# Nanobody substitutions at the surface of an Entamoeba lectin-domain protein

The target was a ricin B lectin domain-containing protein from Entamoeba, possibly a single domain of it.

Target sequence: MNKKPPVYQIKSAGCKQYVVDIGEDNELIISSMRRKSQLFLLIDGRIINSQTGKVLSVHNDGSGRLEIVQKEKALTEDELWIVEENNREGSIIYNKKYSNRCITVEEGVYCDDSSLILEPYDGSKNQRFWFHCKKRKN

Starting nanobody sequence: QLQLVESGGGLVQAGGSLRLSCTASGSVYSMGWFRQGPGKEREFVAYIRWKSGRIYYADSVKGRFTISRDNAKNTLYLQMNSLKSEDTAVYYCAAGESIDNNGEPVWGKGTRVTVSS

Co-folded model of the target and the binder:
């Protein structure tokens, strides 16, 4: 019997009521609401939104601020992620193209629609996440 | 190719105000302002996501500068109040055409702002 691949909700370790979601401009945000846009597949180093089929990648607008977005798959290094797992404190999610930078809740601000960006790892809880598997039935 | 046309620069005394404009020739994902002062690297000033309206400011301009847009005219504005000599720079409009344009903004030619004491 073929089963559907597991999907994950990505929870902020810094504030568990907030999960990773997709904003109106395809930007990665956190949200306290629960929606289908908050479910992701982890396949071959890519983080894929299960609703849209788009991959998480990086948008560099020239400001020096590296924003995380969903995009069509382009087979570029900035859509590859390295998850450093830690079952006690939550995982760190590094980008392959932007070495030593990880997914970060911007300035540790926990509000609906707060942005997720890439920053150097500094040990803060706003850089740690839980991958919470959501069961799917056959 | 997307084109950006800036205007509104000039000479102003400290404490004064200026309003910069930038009109885009086509669709944009985001638009913003950057500046380059004498002997400095180009630095971020402000930008706006076109669809959501989300706005970001550099710390050095918060409370003094206001970014806004007119969607019907496809025009970005920067209202600059309480100007200081440190605000002297060439101000560049920048735009992202789409999320898939992978970090390559389109740049305007720039408009010079000089703040005299």

The site spanned strands and loops in three target segments: Glu24 to Glu27, much of Val58 to Lys71, and Asp113 to Ser115. All structures and binding effects were computed rather than measured, and may be mistaken. Each design was made from, and compared with, the best one so far, called the incumbent.

## 1. Ile99Pro and Pro105Asn

Ile99Pro replaced a binder side chain that rested against target Asn26, Val69 and Lys71, while Pro105Asn replaced one that grazed target Asp61. Predicted binding was weaker, and the starting design was retained. The variant could not be placed with confidence. Proline may have distorted the loop at position 99, but the two effects were not separated.

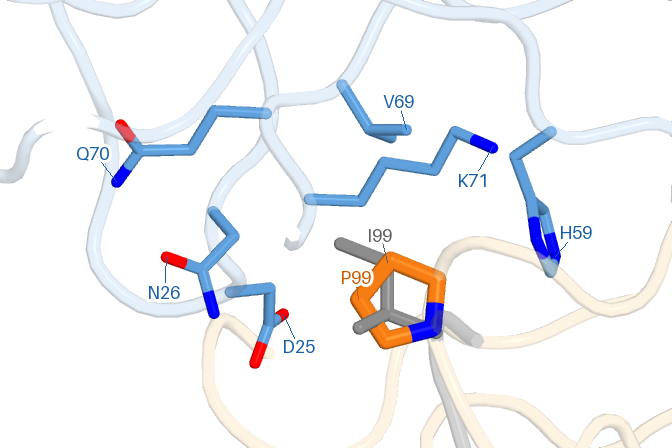
Ile99Pro, with the old side chain in gray, the new in orange, and target residues including Asn26, Val69 and Lys71 in blue. Throughout, dashed lines are the polar contacts of just the one model drawn; the text counts only contacts that most of the models share.

## 2. Ile99Tyr

Ile99Tyr alone exchanged the isoleucine lying against target Asn26, Val69 and Lys71 for an aromatic residue. This design was a poorer predicted binder and was set aside. No reliable pose emerged, so a poor fit of the larger ring remained only an inference.

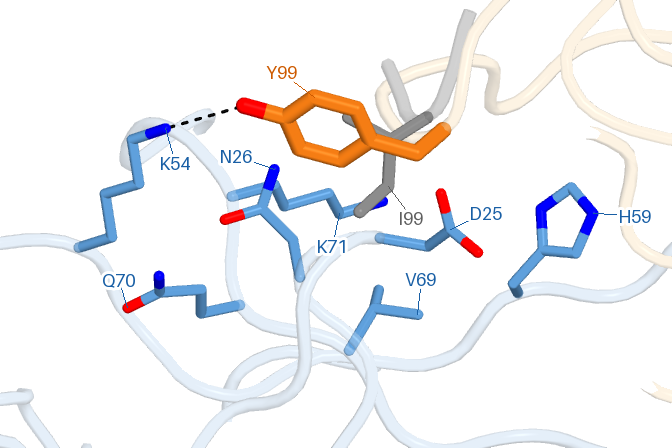
Ile99Tyr beside target Asn26, His59, Val69 and Lys71.

## 3. Ile99Leu and Asp100Trp

Ile99Leu altered the branching of the same side chain, and Asp100Trp replaced a neighbour in marginal contact with target Lys71 and Glu72. The pair was inferior by the score and was dropped. Its placement was uncertain, and the result did not show whether leucine alone would be tolerated.

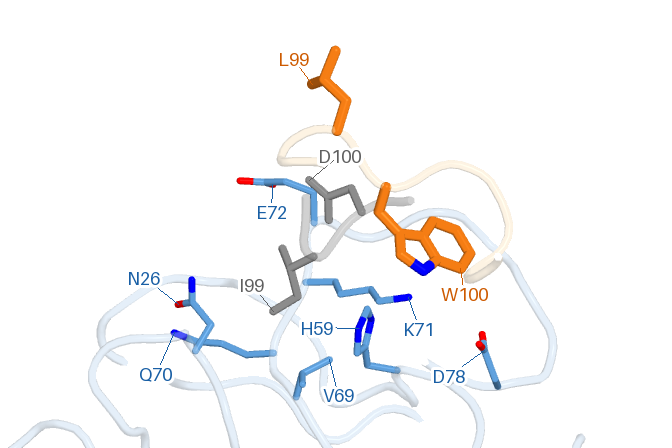
Ile99Leu and Asp100Trp, laid onto the earlier design's pose, near target Val69, Lys71 and Glu72.

## 4. Pro105Phe

Pro105Phe put an aromatic ring where the binder's proline had only brushed target Asp61. The modelled interface improved, and this design became the incumbent. Phe105 lay against target Gly62, and the backbone of binder Ile99 gained a hydrogen bond to target His59. Binder Phe34 lost its contact with target Ser63, and binder Lys51 its backbone hydrogen bond to target Asp25. Glycine leaves the main chain exposed, which probably offered a good surface for a flat ring.

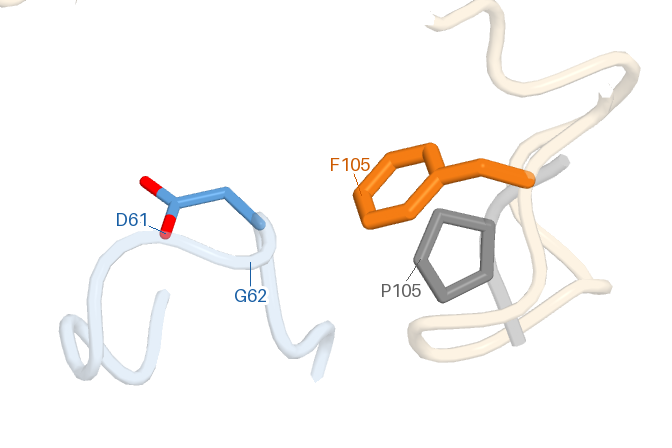
Pro105Phe next to target Asp61 and Gly62.

## 5. Arg54Lys

Arg54Lys changed a binder residue that formed a salt bridge with target Glu27 and hydrogen bonds to target Ser115 and the Asp113 backbone. Predicted binding was essentially unchanged, so arginine stayed. Lysine reproduced these interactions and also packed against Asp113, suggesting that either long, positively charged donor suited this acidic patch.

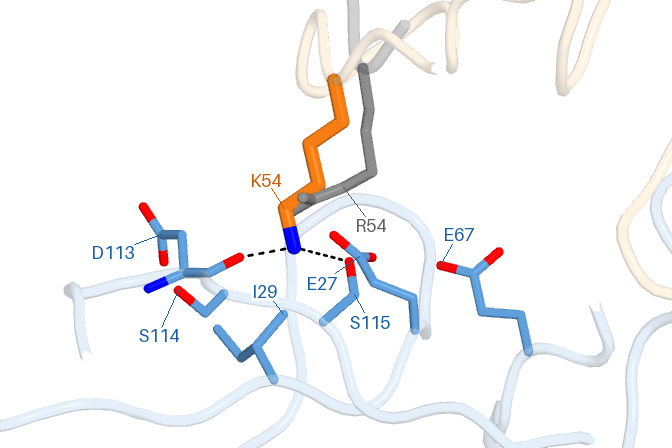
Arg54Lys among target Glu27, Asp113 and Ser115.

## 6. Asp100Ile

Asp100Ile placed a branched hydrocarbon where the binder's aspartate made only glancing contact with target Lys71. The modelled interaction got much weaker, and the incumbent stood. There was no dependable pose, and the slight original contact did not explain so large an effect. Aspartate may have contributed longer-range attraction to the lysine or supported the loop's shape.

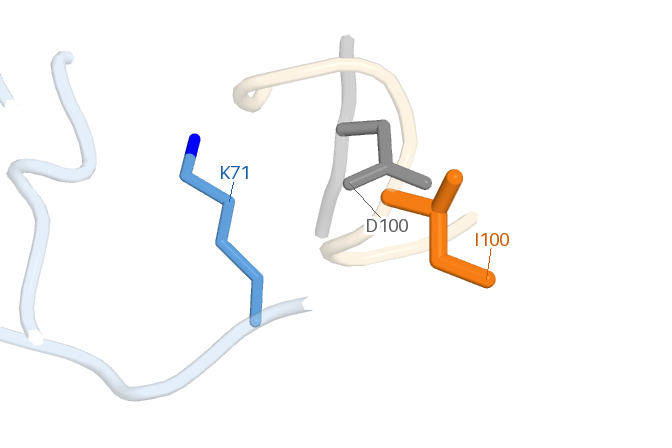
Asp100Ile near target Lys71.

## 7. Arg49Lys

Arg49Lys altered a binder residue that lay against target Asp25 and formed a salt bridge with target Glu67. The design was superior by the score and was carried forward. Lysine preserved both contacts, while binder Tyr47 gained packing against target Ser63 and binder Asp100 formed a salt bridge with target Lys71. The smaller charged group may have let the surrounding interface settle more closely.

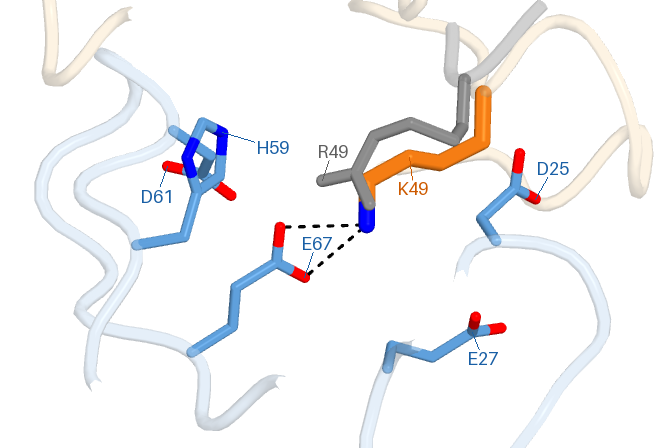
Arg49Lys with target Asp25 and Glu67.

## 8. Tyr56Asn

Tyr56Asn removed a binder ring that rested on target Ser63 and Arg65. The modelled interface deteriorated, so tyrosine was kept. Asn56 hydrogen-bonded to Ser63 but lacked the ring's packing, and binder Tyr47 lost both its Ser63 contact and its hydrogen bond to Arg65. A small polar group apparently could not replace a broad surface against the arginine.

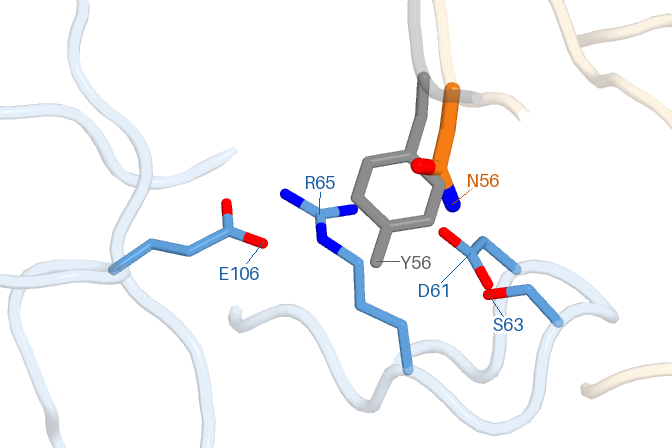
Tyr56Asn facing target Ser63 and Arg65.

## 9. Tyr47Leu and Ile55Thr

Tyr47Leu replaced a binder residue that hydrogen-bonded to target Asp61 and Arg65 and packed against Asp61 and Ser63. Ile55Thr changed one with no persistent target contact. Together they gave a better predicted binder, the new incumbent. Leu47 kept only the packing against Asp61, and Thr55 likewise made no lasting contact. The contacts therefore did not explain the gain, and neither substitution could be credited alone.

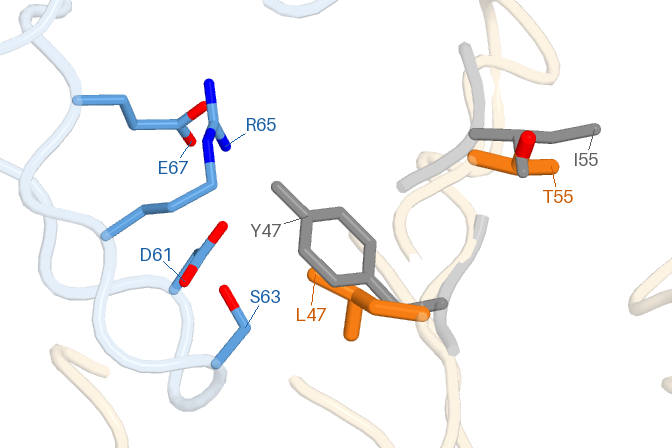
Tyr47Leu and Ile55Thr with target Asp61, Ser63 and Arg65.

## 10. Asn102Tyr

Asn102Tyr enlarged a binder side chain that hydrogen-bonded to the backbone of target Asn60. Predicted binding was far weaker, and the substitution was rejected. Tyrosine lost that bond, instead packing against target His59 and Asn60 and hydrogen-bonding to target Tyr98. Elsewhere, binder Tyr56 gained a hydrogen bond to target Ser115, and binder Lys51 lost contact with target Glu24. The added contacts seemingly could not make up for a short polar link to the main chain.

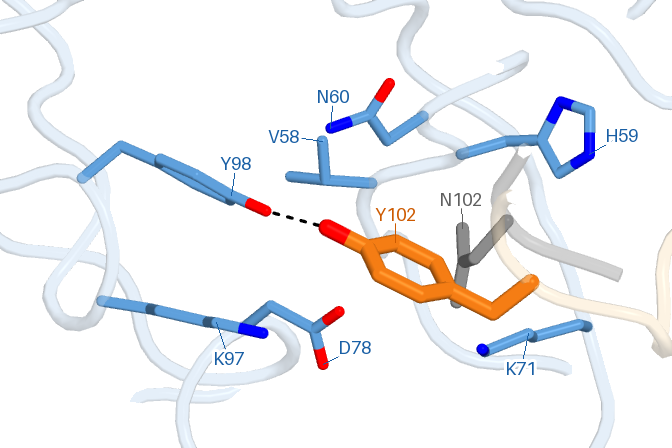
Asn102Tyr near target His59, Asn60 and Tyr98.

## 11. Asn102Asp

Asn102Asp gave the residue bonded to target Asn60 a negative charge while preserving its shape. The design was about level by the score, and asparagine remained. Aspartate kept the backbone hydrogen bond but sat near the like charge of target Asp78, while binder Tyr56 again bonded to target Ser115. Size and bonding geometry appeared to matter more here than neutrality.

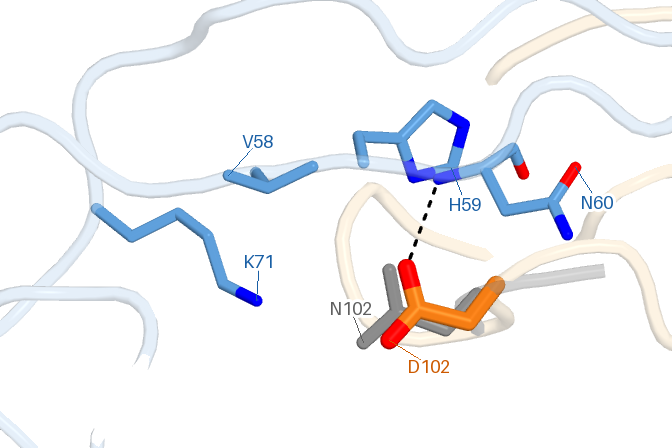
Asn102Asp beside target His59, Asn60 and Lys71.

## 12. Tyr29Arg and Asn102Ser

Tyr29Arg replaced a binder ring that packed against target Asp25 and His59 and hydrogen-bonded to the Asp25 backbone. Asn102Ser shortened the side chain bonded to target Asn60. The modelled interface deteriorated sharply, and neither was kept.

Arg29 still touched Asp25 and formed a salt bridge with target Glu67, but Ser102 scarcely reached target His59 and Lys71. The pose shifted, and binder Lys49, Lys51 and Ser52 each lost an interaction with Asp25. Lys51 paired with target Glu24, while Lys49 approached the like charge of target Arg65. The new salt bridges apparently did not offset this disruption, which either substitution could have caused.

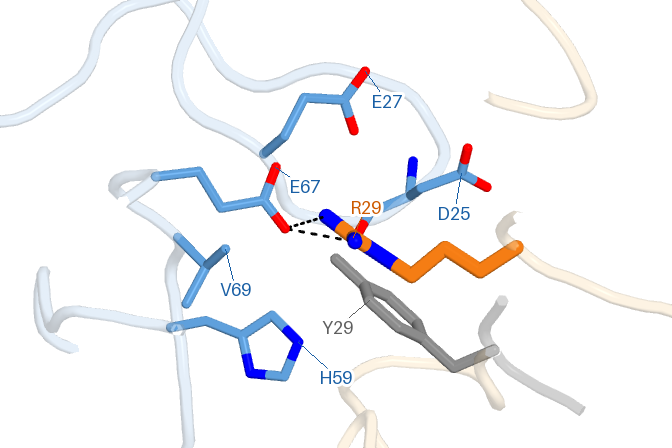
Tyr29Arg among target Asp25, His59 and Glu67.

## 13. Asn102Leu

Asn102Leu exchanged the amide bonded to target Asn60 for a nonpolar group of similar size. The result was a much poorer predicted binder, leaving the incumbent in place. Leucine lay against target His59 but could not supply the hydrogen bond. Although new bonds formed elsewhere, binder Ile99, Asp100 and Gly103 lost their polar links to target His59, Lys71 and Asn60, respectively. This suggested that asparagine helped to position the surrounding loop.

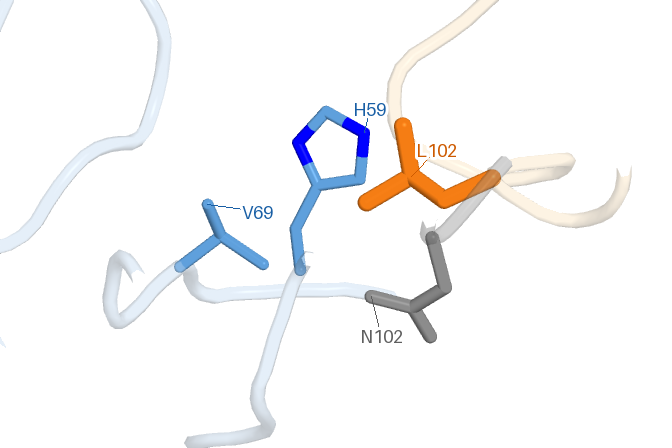
Asn102Leu near target His59 and Val69, with the old binder laid onto the new pose.

## 14. Asp100Trp

Asp100Trp, this time alone, replaced the binder aspartate that now formed a salt bridge with target Lys71. The design was markedly inferior by the score and was discarded. Tryptophan spread over target Lys71, Glu72 and Ala74, and binder Tyr29 gained a hydrogen bond to target Glu67. As with isoleucine, hydrophobic bulk seemed a poor exchange for a small acidic group beside the lysine.

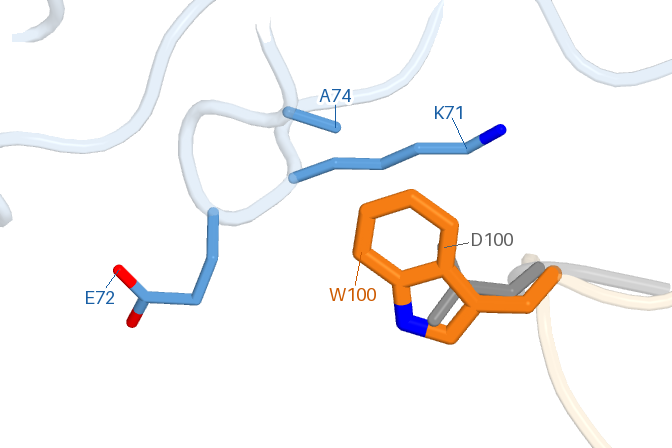
Asp100Trp with target Lys71, Glu72 and Ala74.

## 15. Ser98Arg and Asp100Leu

Ser98Arg lengthened a binder residue that lightly touched target His59, and Asp100Leu removed the salt-bridge partner of target Lys71. The modelled interaction became far weaker, and the incumbent was retained. No trustworthy pose was obtained. Loss of the aspartate was a plausible cause, given the other variants at that position, but the arginine may also have contributed.

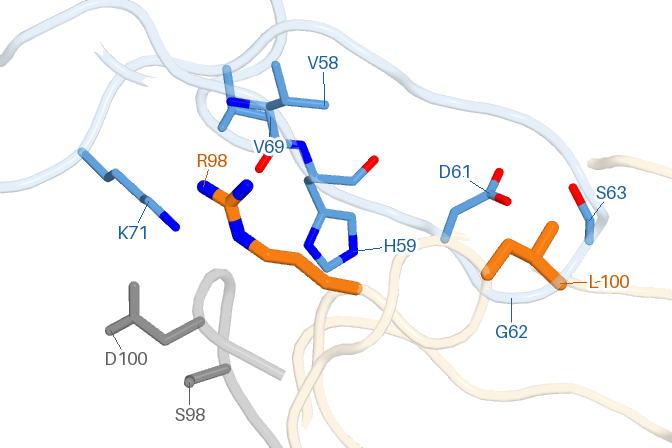
Ser98Arg and Asp100Leu, laid onto the earlier design's pose, near target His59, Asp61 and Lys71.

## The best design and what the predictions favored

Design 9 was the best overall and a far better predicted binder than the start, with a confidently modelled interface. It carried Tyr47Leu, Arg49Lys, Ile55Thr and Pro105Phe.

Final nanobody sequence: QLQLVESGGGLVQAGGSLRLSCTASGSVYSMGWFRQGPGKEREFVALIKWKSGRTYYADSVKGRFTISRDNAKNTLYLQMNSLKSEDTAVYYCAAGESIDNNGEFVWGKGTRVTVSS

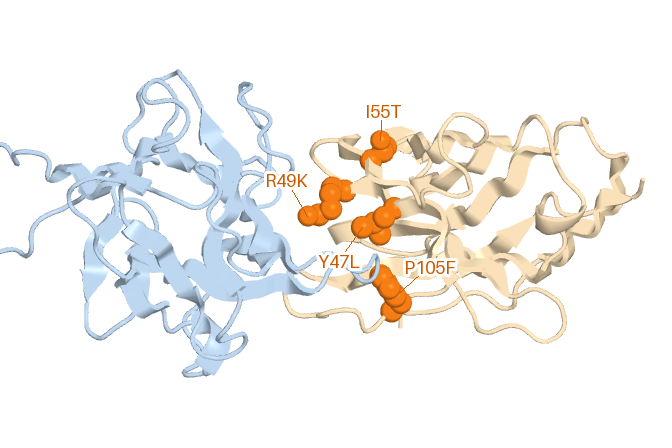
The whole final complex, with the target in pale blue, the binder in pale orange and side chains that differ from the start as orange spheres.

The predictions favored positive charges facing the target's acidic residues: lysine over arginine at binder position 49, opposite Glu67, and either at position 54, opposite Glu27. Binder Tyr29, Lys51 and Ser52 hydrogen-bonded to target Asp25, though none was varied alone. Aromatic rings were preferred at binder positions 56 and 105, against target Arg65 and Gly62. Binder Leu47, against target Asp61, was favored in combination with Thr55.

Along the target stretch from His59 to Lys71, the predictions favored keeping binder Ile99 against Val69, a small acidic residue at position 100 beside Lys71, and asparagine or aspartate at position 102 to bond with the Asn60 backbone. They argued against tyrosine at position 99 and asparagine at 56, and most strongly against hydrophobic or aromatic replacements at 100 and 102, even where these added packing.